# Substitutions in a minibinder against a BTB/POZ domain-containing protein

The target is a BTB/POZ domain-containing protein from Eurotiomycetidae.

Target sequence: MVRFMYEADYDGSGSNRGRISPMLFNARVYEVAEKYSILHLKERAKTKFKDAVRTCWDMDDFSPAIKEVYTNTPSIDRGLRDIISQTAFQNIESLLRKDDFQSVLVEYPGFSADVVRLQANSSHPPPANPQRTRCNNCGYNIY

Starting binder: MNFKEFLKILKTADDEELIELIIEFIEELAAKIKKSKISKKEKEELEKAIEMIWDFAMEILNN

The two are predicted to dock like this:
Amino acid sequence: MVRFMYEADYDGSGSNRGRISPMLFNARVYEVAEKYSILHLKERAKTKFKDAVRTCWDMDDFSPAIKEVYTNTPSIDRGLRDIISQTAFQNIESLLRKDDFQSVLVEYPGFSADVVRLQANSSHPPPANPQRTRCNNCGYNIY
Amino acid sequence: MNFKEFLKILKTADDEELIELIIEFIEELAAKIKKSKISKKEKEELEKAIEMIWDFAMEILNN
Repeated sequence: MVRFMYEADYDGSGSNRGRISPMLFNARVYEVAEKYSILHLKERAKTKFKDAVRTCWDMDDFSPAIKEVYTNTPSIDRGLRDIISQTAFQNIESLLRKDDFQSVLVEYPGFSADVVRLQANSSHPPPANPQRTRCNNCGYNIY
Repeated sequence: MNFKEFLKILKTADDEELIELIIEFIEELAAKIKKSKISKKEKEELEKAIEMIWDFAMEILNN
């Protein structure tokens, strides 16, 4: 069974959410709030963005959201960038299987640098109770 | 953009056009908050208007 056949009606399931994305919308409101220094609006948009990313990072909206944030917020503004990069880092194995995500890693070096910094700072990202690490002090790690 | 123009666009725009116009309207309200010498009460009213149109947009997006 070819994948495109299985996904032929994807617009019906994704169009109510994926076509007009809460991620993208709340990122845009965050950007407006920053532009006009409306701090409580900026914080509320950040919260709504975080909620949307938490629930929808595996959807088609995530790569466009990365592009939006890394194009339209400066690198010193960590609000949305930290949410996106931490979410991508936590789910990197799944996301790397997606062609659109791989393209974003190439095209948006600020995003890629943020993910790499998270790997380096976490040097041993704890696999949440998987058997990948048998002994933290014995050198039995196969990673 | 004035309110009559906004209503006309609501009747004819597709959802992407509508969301962009809502963002532009929010930006116009935010600009008024920033640039005007307005009372604290007026600022709060403009911020409340932003919240209302934001909630409206989220209802559109979640349908």

All structures and outcomes here are computed predictions, with no laboratory measurement behind them.

## Ile26Asp and Glu27Tyr

Given Ile26Asp and Glu27Tyr, the binder will likely bind far worse than its parent, the starting design. In the parent, Ile26 lightly contacts target Phe25, Val29 and Val32, while Glu27 forms a salt bridge with target Lys35 and a hydrogen bond with target Tyr36. The mutant cannot be placed reliably, perhaps because it brings a charge to a hydrophobic patch and removes an ion pair.

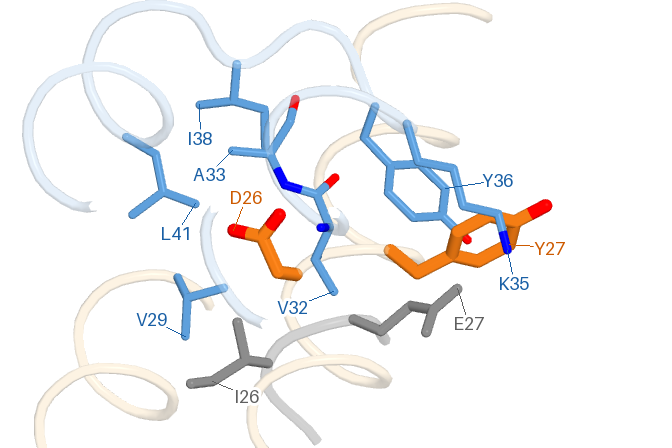
Ile26Asp and Glu27Tyr overlaid on the parent's pose near target Val29, Val32, Lys35 and Tyr36, with old side chains gray, new ones orange and target residues blue. Here and below, any dashes link polar atoms that lie close in one sampled model; some don't hold up in repeat predictions, and the text doesn't count them.

## Ile19Ser, Ile26Thr and Ala57Val

According to the model, Ile19Ser, Ile26Thr and Ala57Val together greatly diminish binding. All three parent residues lie by target Phe25, and binder Ile19 also rests against target Ile20. No dependable binding mode emerges. Two small polar side chains may cover this hydrophobic surface poorly, and valine may crowd it.

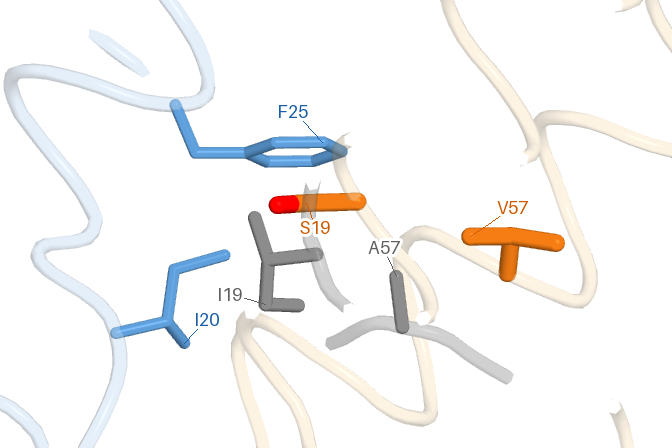
Ile19Ser and Ala57Val beside target Ile20 and Phe25.

## Glu27Arg, Ile50Phe and Glu51Asp

Judged against the parent, the Glu27Arg, Ile50Phe and Glu51Asp mutant has a far looser predicted hold. Its placement is uncertain, so only the old contacts offer clues. Arginine would face the like charge of target Lys35, phenylalanine adds bulk against target Leu41, and the shorter aspartate may not reach target Arg44.

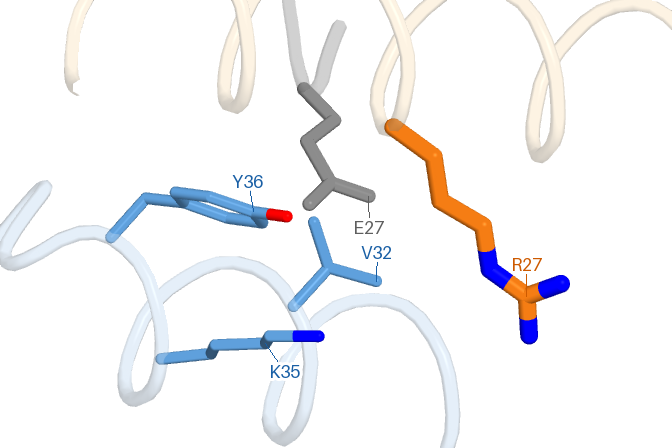
Glu27Arg beside target Val32, Lys35 and Tyr36.

## Glu27Phe and Glu51Asn

Glu27Phe and Glu51Asn produce much looser predicted binding than the parent's. The model finds no convincing complex. Both substitutions remove a negative charge, so losing the salt bridges to target Lys35 and Arg44 is a plausible cause.

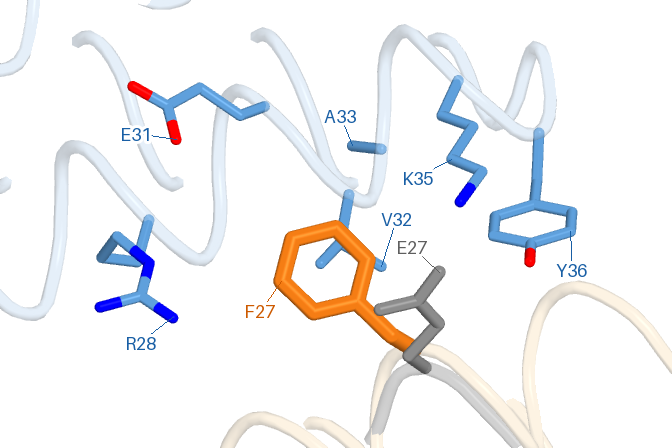
Glu27Phe overlaid on the parent's pose near target Val32, Lys35 and Tyr36.

## Glu16Met and Ala30Leu

The pair Glu16Met and Ala30Leu sharply weakens predicted affinity. Both helix 2 positions gain contacts: Met16 lies against target Gly18, Arg19 and Ile20, and Leu30 reaches target Val32 and Ile38 as well as Tyr36. However, binder Ile33 loses target Ile38, and binder Trp54 loses target Leu41. The leucine may act as a wedge, adding local contacts at the expense of the surrounding fit.

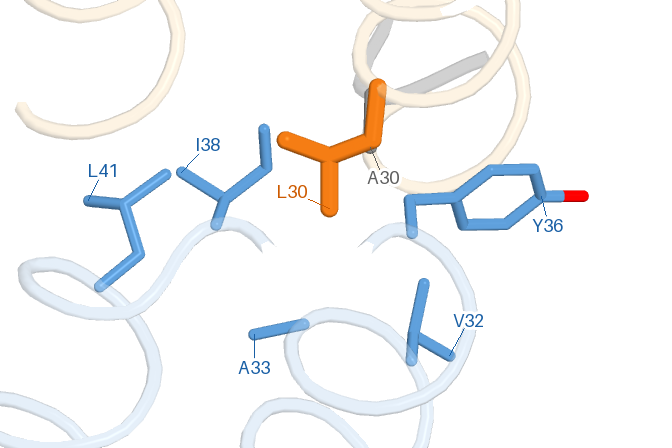
Ala30Leu near target Val32, Tyr36 and Ile38, with the parent overlaid on the mutant's pose.

## Ile33Trp and Glu47Tyr

With Ile33Trp and Glu47Tyr, the binder is predicted to bind worse. Trp33 keeps the contact with target Ile38, and Tyr47 touches target Leu41 as well as His40, while binder Leu61 loses target Ile20. These contacts do not clearly explain the decline.

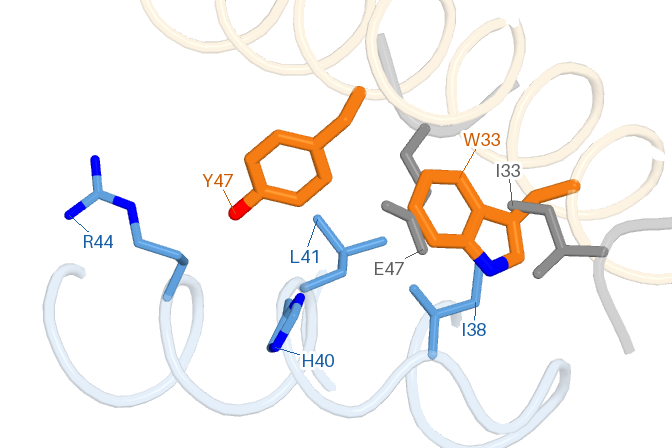
Ile33Trp and Glu47Tyr beside target Ile38, His40 and Leu41.

## Ala30Val and Leu61Ile

The model indicates that Ala30Val with Leu61Ile greatly diminishes binding. In the parent, Ala30 sits against target Tyr36, and Leu61, late in helix 3, covers target Ile20, Pro22 and Phe25. The mutant has no trustworthy placement. Both new side chains branch close to the backbone, which may fit these sites poorly.

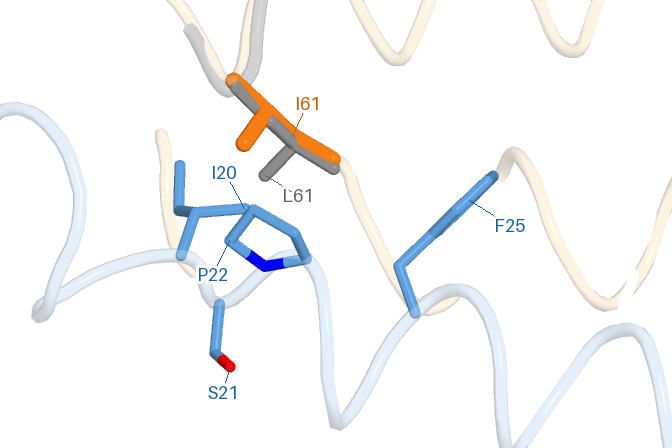
Leu61Ile overlaid on the parent's pose near target Ile20, Pro22 and Phe25.

## Ala30Phe, Ala31Arg and Ile50Leu

Relative to the parent, the Ala30Phe, Ala31Arg and Ile50Leu mutant's modelled grip is far looser. The parent's two alanines lie against target Tyr36, and its Ile50 meets target Leu41. The new contacts cannot be established, but large side chains in place of the alanines may hold helix 2 away from the tyrosine.

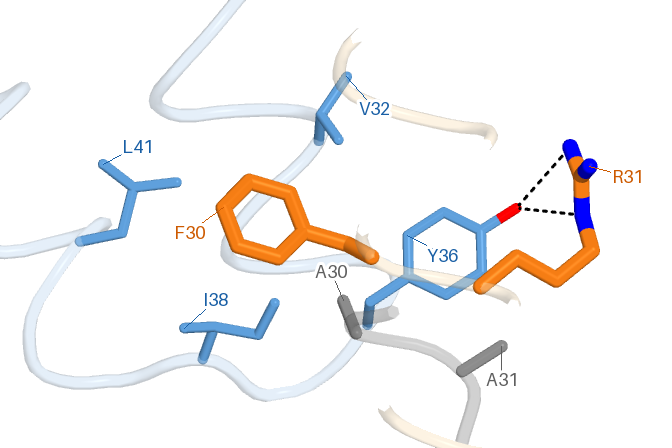
Ala30Phe and Ala31Arg beside target Val32, Tyr36 and Ile38.

## Glu16Phe and Ile23Lys

Glu16Phe and Ile23Lys give much looser computed binding than the parent shows. The parent's Glu16 only brushes target Arg19 and Ile20, whereas its Ile23 nestles against target Phe25 and Arg28. The mutant's orientation is unresolved. Lysine probably suits neither the hydrophobic contact nor the nearby positive charge, although its effect is not isolated.

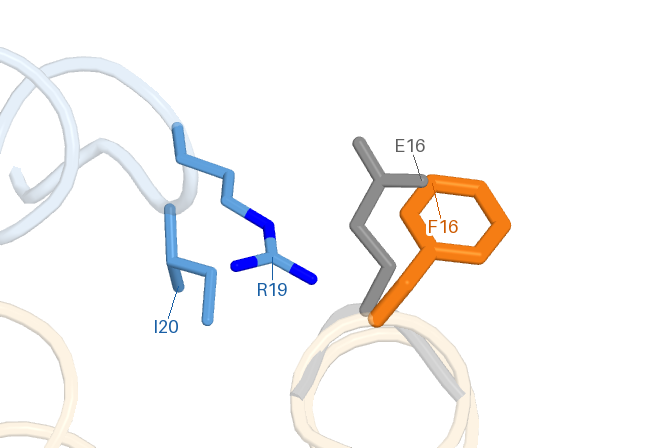
Glu16Phe overlaid on the parent's pose near target Arg19 and Ile20.

## Glu16Asn and Glu20Ile

The pair Glu16Asn and Glu20Ile improves predicted affinity. Where glutamate made only glancing contact, binder Asn16 hydrogen-bonds to the backbone of target Gly18 and Ile20 and leans on target Arg19. Binder position 20 trades a salt bridge with target Arg28 for packing against the target's own Ile20, which binder Leu61 no longer touches. Closer engagement of this target loop seems to outweigh the losses. This mutant becomes the parent.

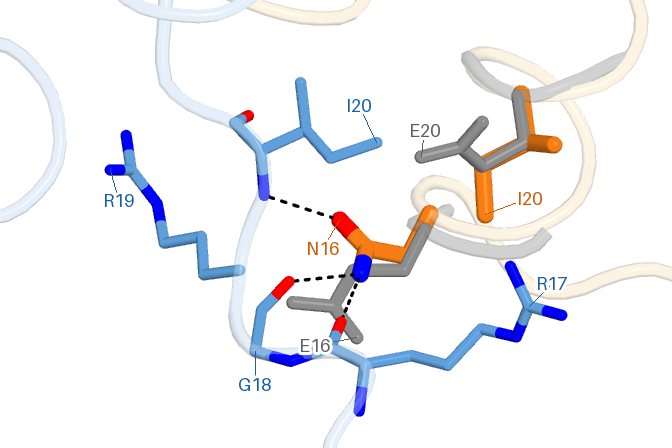
Glu16Asn and Glu20Ile near target Gly18, Arg19 and Ile20, with the previous binder overlaid on the mutant's pose.

## Ile23Val, Ala30Gln and Glu51Tyr

If the binder receives Ile23Val, Ala30Gln and Glu51Tyr, it is expected to bind far worse. No reliable complex is predicted. The parent's contacts suggest three possible costs: less packing against target Phe25 and Arg28, crowding at target Tyr36, and loss of the salt bridge to target Arg44.

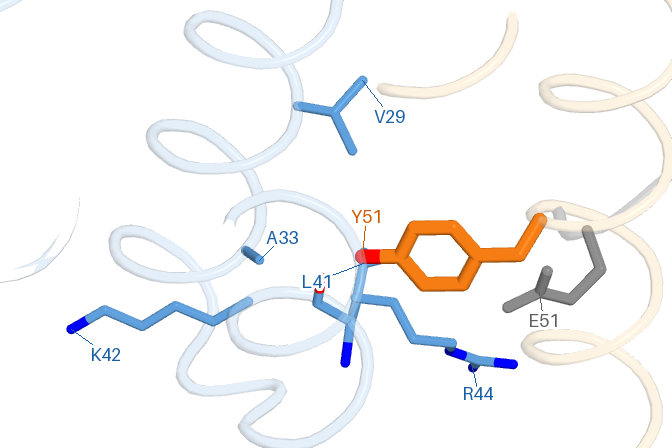
Glu51Tyr overlaid on the parent's pose near target Leu41 and Arg44.

## Asp15Arg, Trp54Phe and Met58Gln

By the model's account, Asp15Arg, Trp54Phe and Met58Gln together likely enhance binding. Binder Phe54 fills the same pocket as tryptophan, lined by target Phe25, Val29, Leu41, Arg44, Ala45 and Lys48, but cannot hydrogen-bond to target Asn26. Binder Gln58 takes over that bond and touches target Lys48, giving up methionine's contact with target Phe25. Position 15 has no persistent contact in either parent or mutant.

Elsewhere, binder Glu51 gains a hydrogen bond to target His40 and binder Asp55 a salt bridge to target Arg44, while some packing against target Ile38 and Arg44 is lost. The smaller ring may let helix 3 settle into better polar contacts, but no single substitution can be credited. All three carry forward in the new parent.

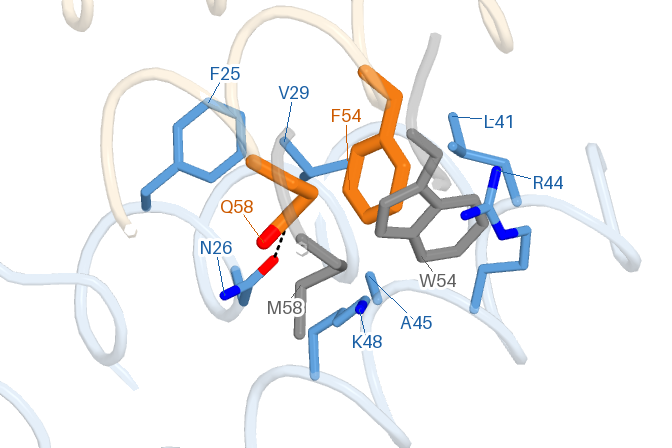
Trp54Phe and Met58Gln among target Phe25, Asn26, Leu41, Arg44 and Lys48.

## Ile19Leu and Ala57Gly

Set against the parent, the Ile19Leu and Ala57Gly mutant has a firmer predicted hold. Binder Leu19 retains the contacts with target Ile20 and Phe25, while Gly57 only grazes the ring that alanine rested on. The contacts do not explain the gain, though target Phe25 may have more room to sit comfortably. This mutant becomes the parent.

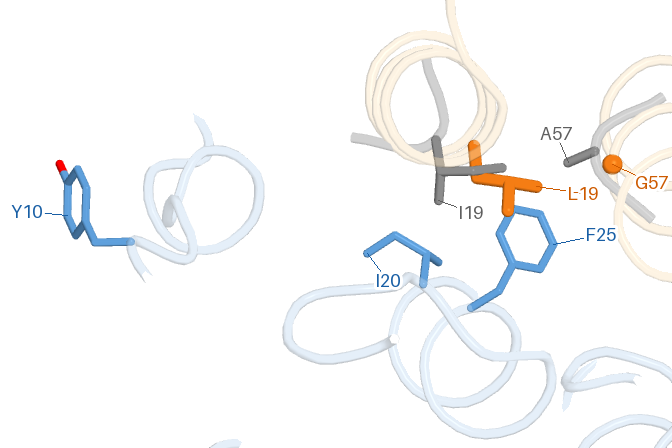
Ile19Leu and Ala57Gly beside target Tyr10, Ile20 and Phe25.

## Ile22Thr, Glu24Gln and Ala49Leu

Ile22Thr, Glu24Gln and Ala49Leu produce predicted binding roughly equivalent to the parent's. Threonine preserves the contact with target Phe25, perhaps through its methyl group, and binder positions 24 and 49 have no lasting contact before or after. The parent is retained.

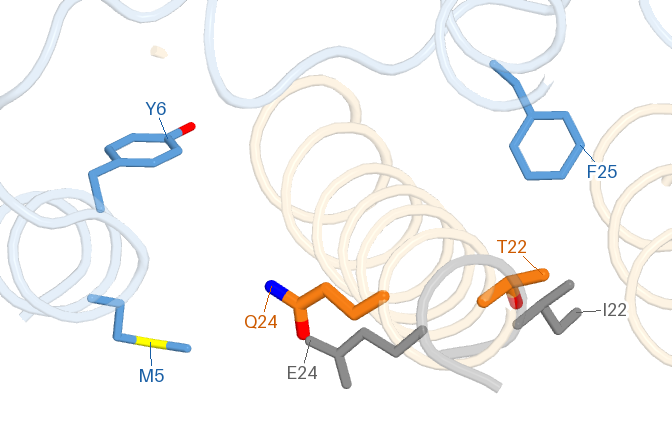
Ile22Thr and Glu24Gln with target Met5, Tyr6 and Phe25.

## Leu10Thr and Glu44Lys

The pair Leu10Thr and Glu44Lys leaves predicted affinity about as it is. These binder positions, in helices 1 and 3, do not engage the target with either side chain, which probably accounts for their tolerance. Neither substitution is kept.

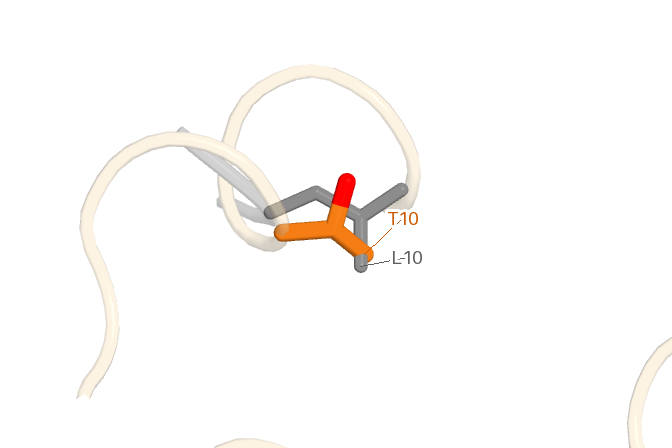
Leu10Thr, with no target residue near enough to draw.

## Lys8Glu, Glu28Gln and Glu42Arg

Given Lys8Glu, Glu28Gln and Glu42Arg, the binder is expected to bind much as before. There is one change in each helix, and none makes or breaks a target contact. Even charge reversals appear to matter little at these sites, and the parent stays.

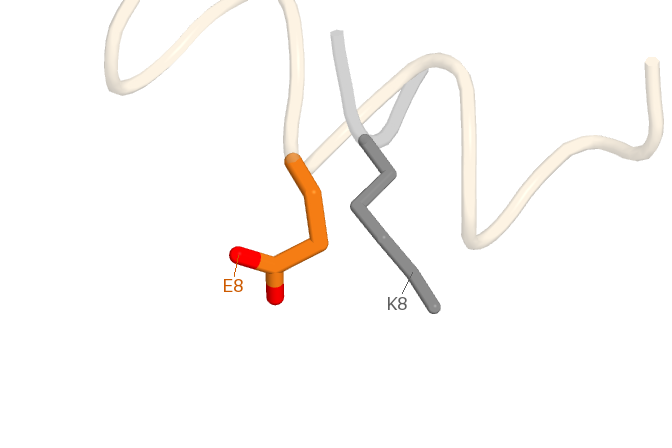
Lys8Glu, with no target residue close enough to show.

## Leu19Phe and Gly57Ser

The model suggests that Leu19Phe with Gly57Ser diminishes binding. Binder Phe19 still meets target Ile20 and Phe25, Ser57 presses on that same phenylalanine, and binder Ala30 and Ile33 gain contact with target Ile38. However, target Ile20 loses its backbone hydrogen bond with binder Asn16 and its packing with binder Ile20, and binder Phe54 loses target Phe25. The added bulk may shift the binder off these contacts. The parent is unchanged.

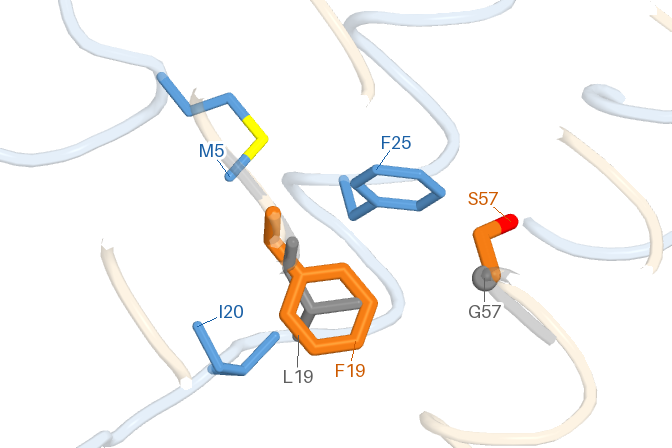
Leu19Phe and Gly57Ser beside target Met5, Ile20 and Phe25.

## Ile22Thr, Ile33Leu and Lys37Gly

Compared with the parent, the Ile22Thr, Ile33Leu and Lys37Gly mutant's predicted hold is neither clearly firmer nor looser. Binder Thr22 again keeps contact with target Phe25, and Leu33 meets target Ile38 more fully than isoleucine does, without evident benefit. Binder position 37, in a loop, stays out of the interface. These substitutions are not kept.

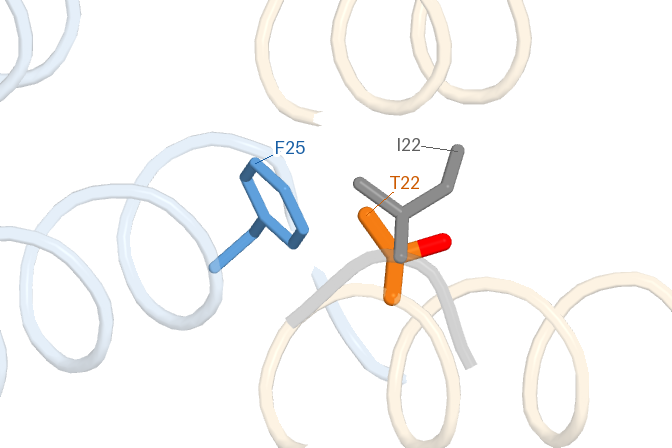
Ile22Thr beside target Phe25.

## The final design

The best design carries Asp15Arg, Glu16Asn, Ile19Leu, Glu20Ile, Trp54Phe, Ala57Gly and Met58Gln. It is predicted to bind far better than the start, with a confidently modelled interface.

Final binder: MNFKEFLKILKTADRNELLILIIEFIEELAAKIKKSKISKKEKEELEKAIEMIFDFGQEILNN

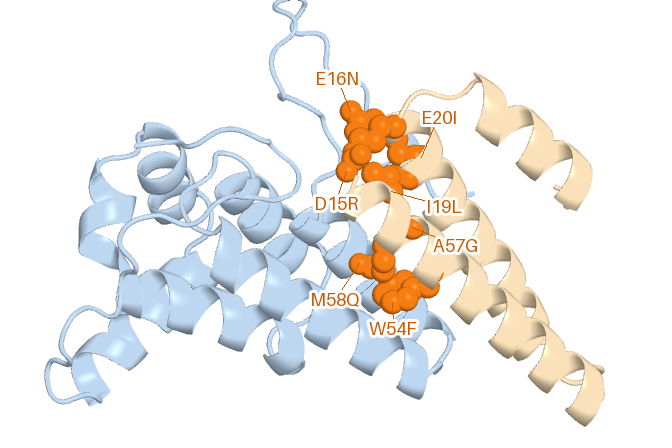
The final complex, with the target pale blue, the binder pale orange and side chains that differ from the start as orange spheres.

## What this target wants from a binder

Every mutant combines substitutions, so preferences at single positions are inferences. The predictions favor hydrophobic cover around target Phe25, supplied by binder Leu19, Ile22, Ile23, Phe54 and Leu61, with glycine at 57 leaving room. Threonine is tolerated at 22. At the target loop from Gly18 to Ile20, they favor a backbone hydrogen-bonding partner, binder Asn16, alongside an aliphatic residue at binder position 20.

Around this core, the favored binder has Glu27 facing target Lys35 and Tyr36, Glu51 and Asp55 facing target Arg44, and the amide of Gln58 facing target Asn26. Small side chains suit the surface against target Tyr36, since every mutant that enlarges binder Ala30 is predicted to bind far worse.

The predictions argue against removing the binder's glutamates at 27 and 51, placing charges at 23 or 26, and adding bulk at 30 or 57. They favor a medium aliphatic side chain at 19 over a small polar or aromatic one, and a close overall fit over extra contacts from larger side chains.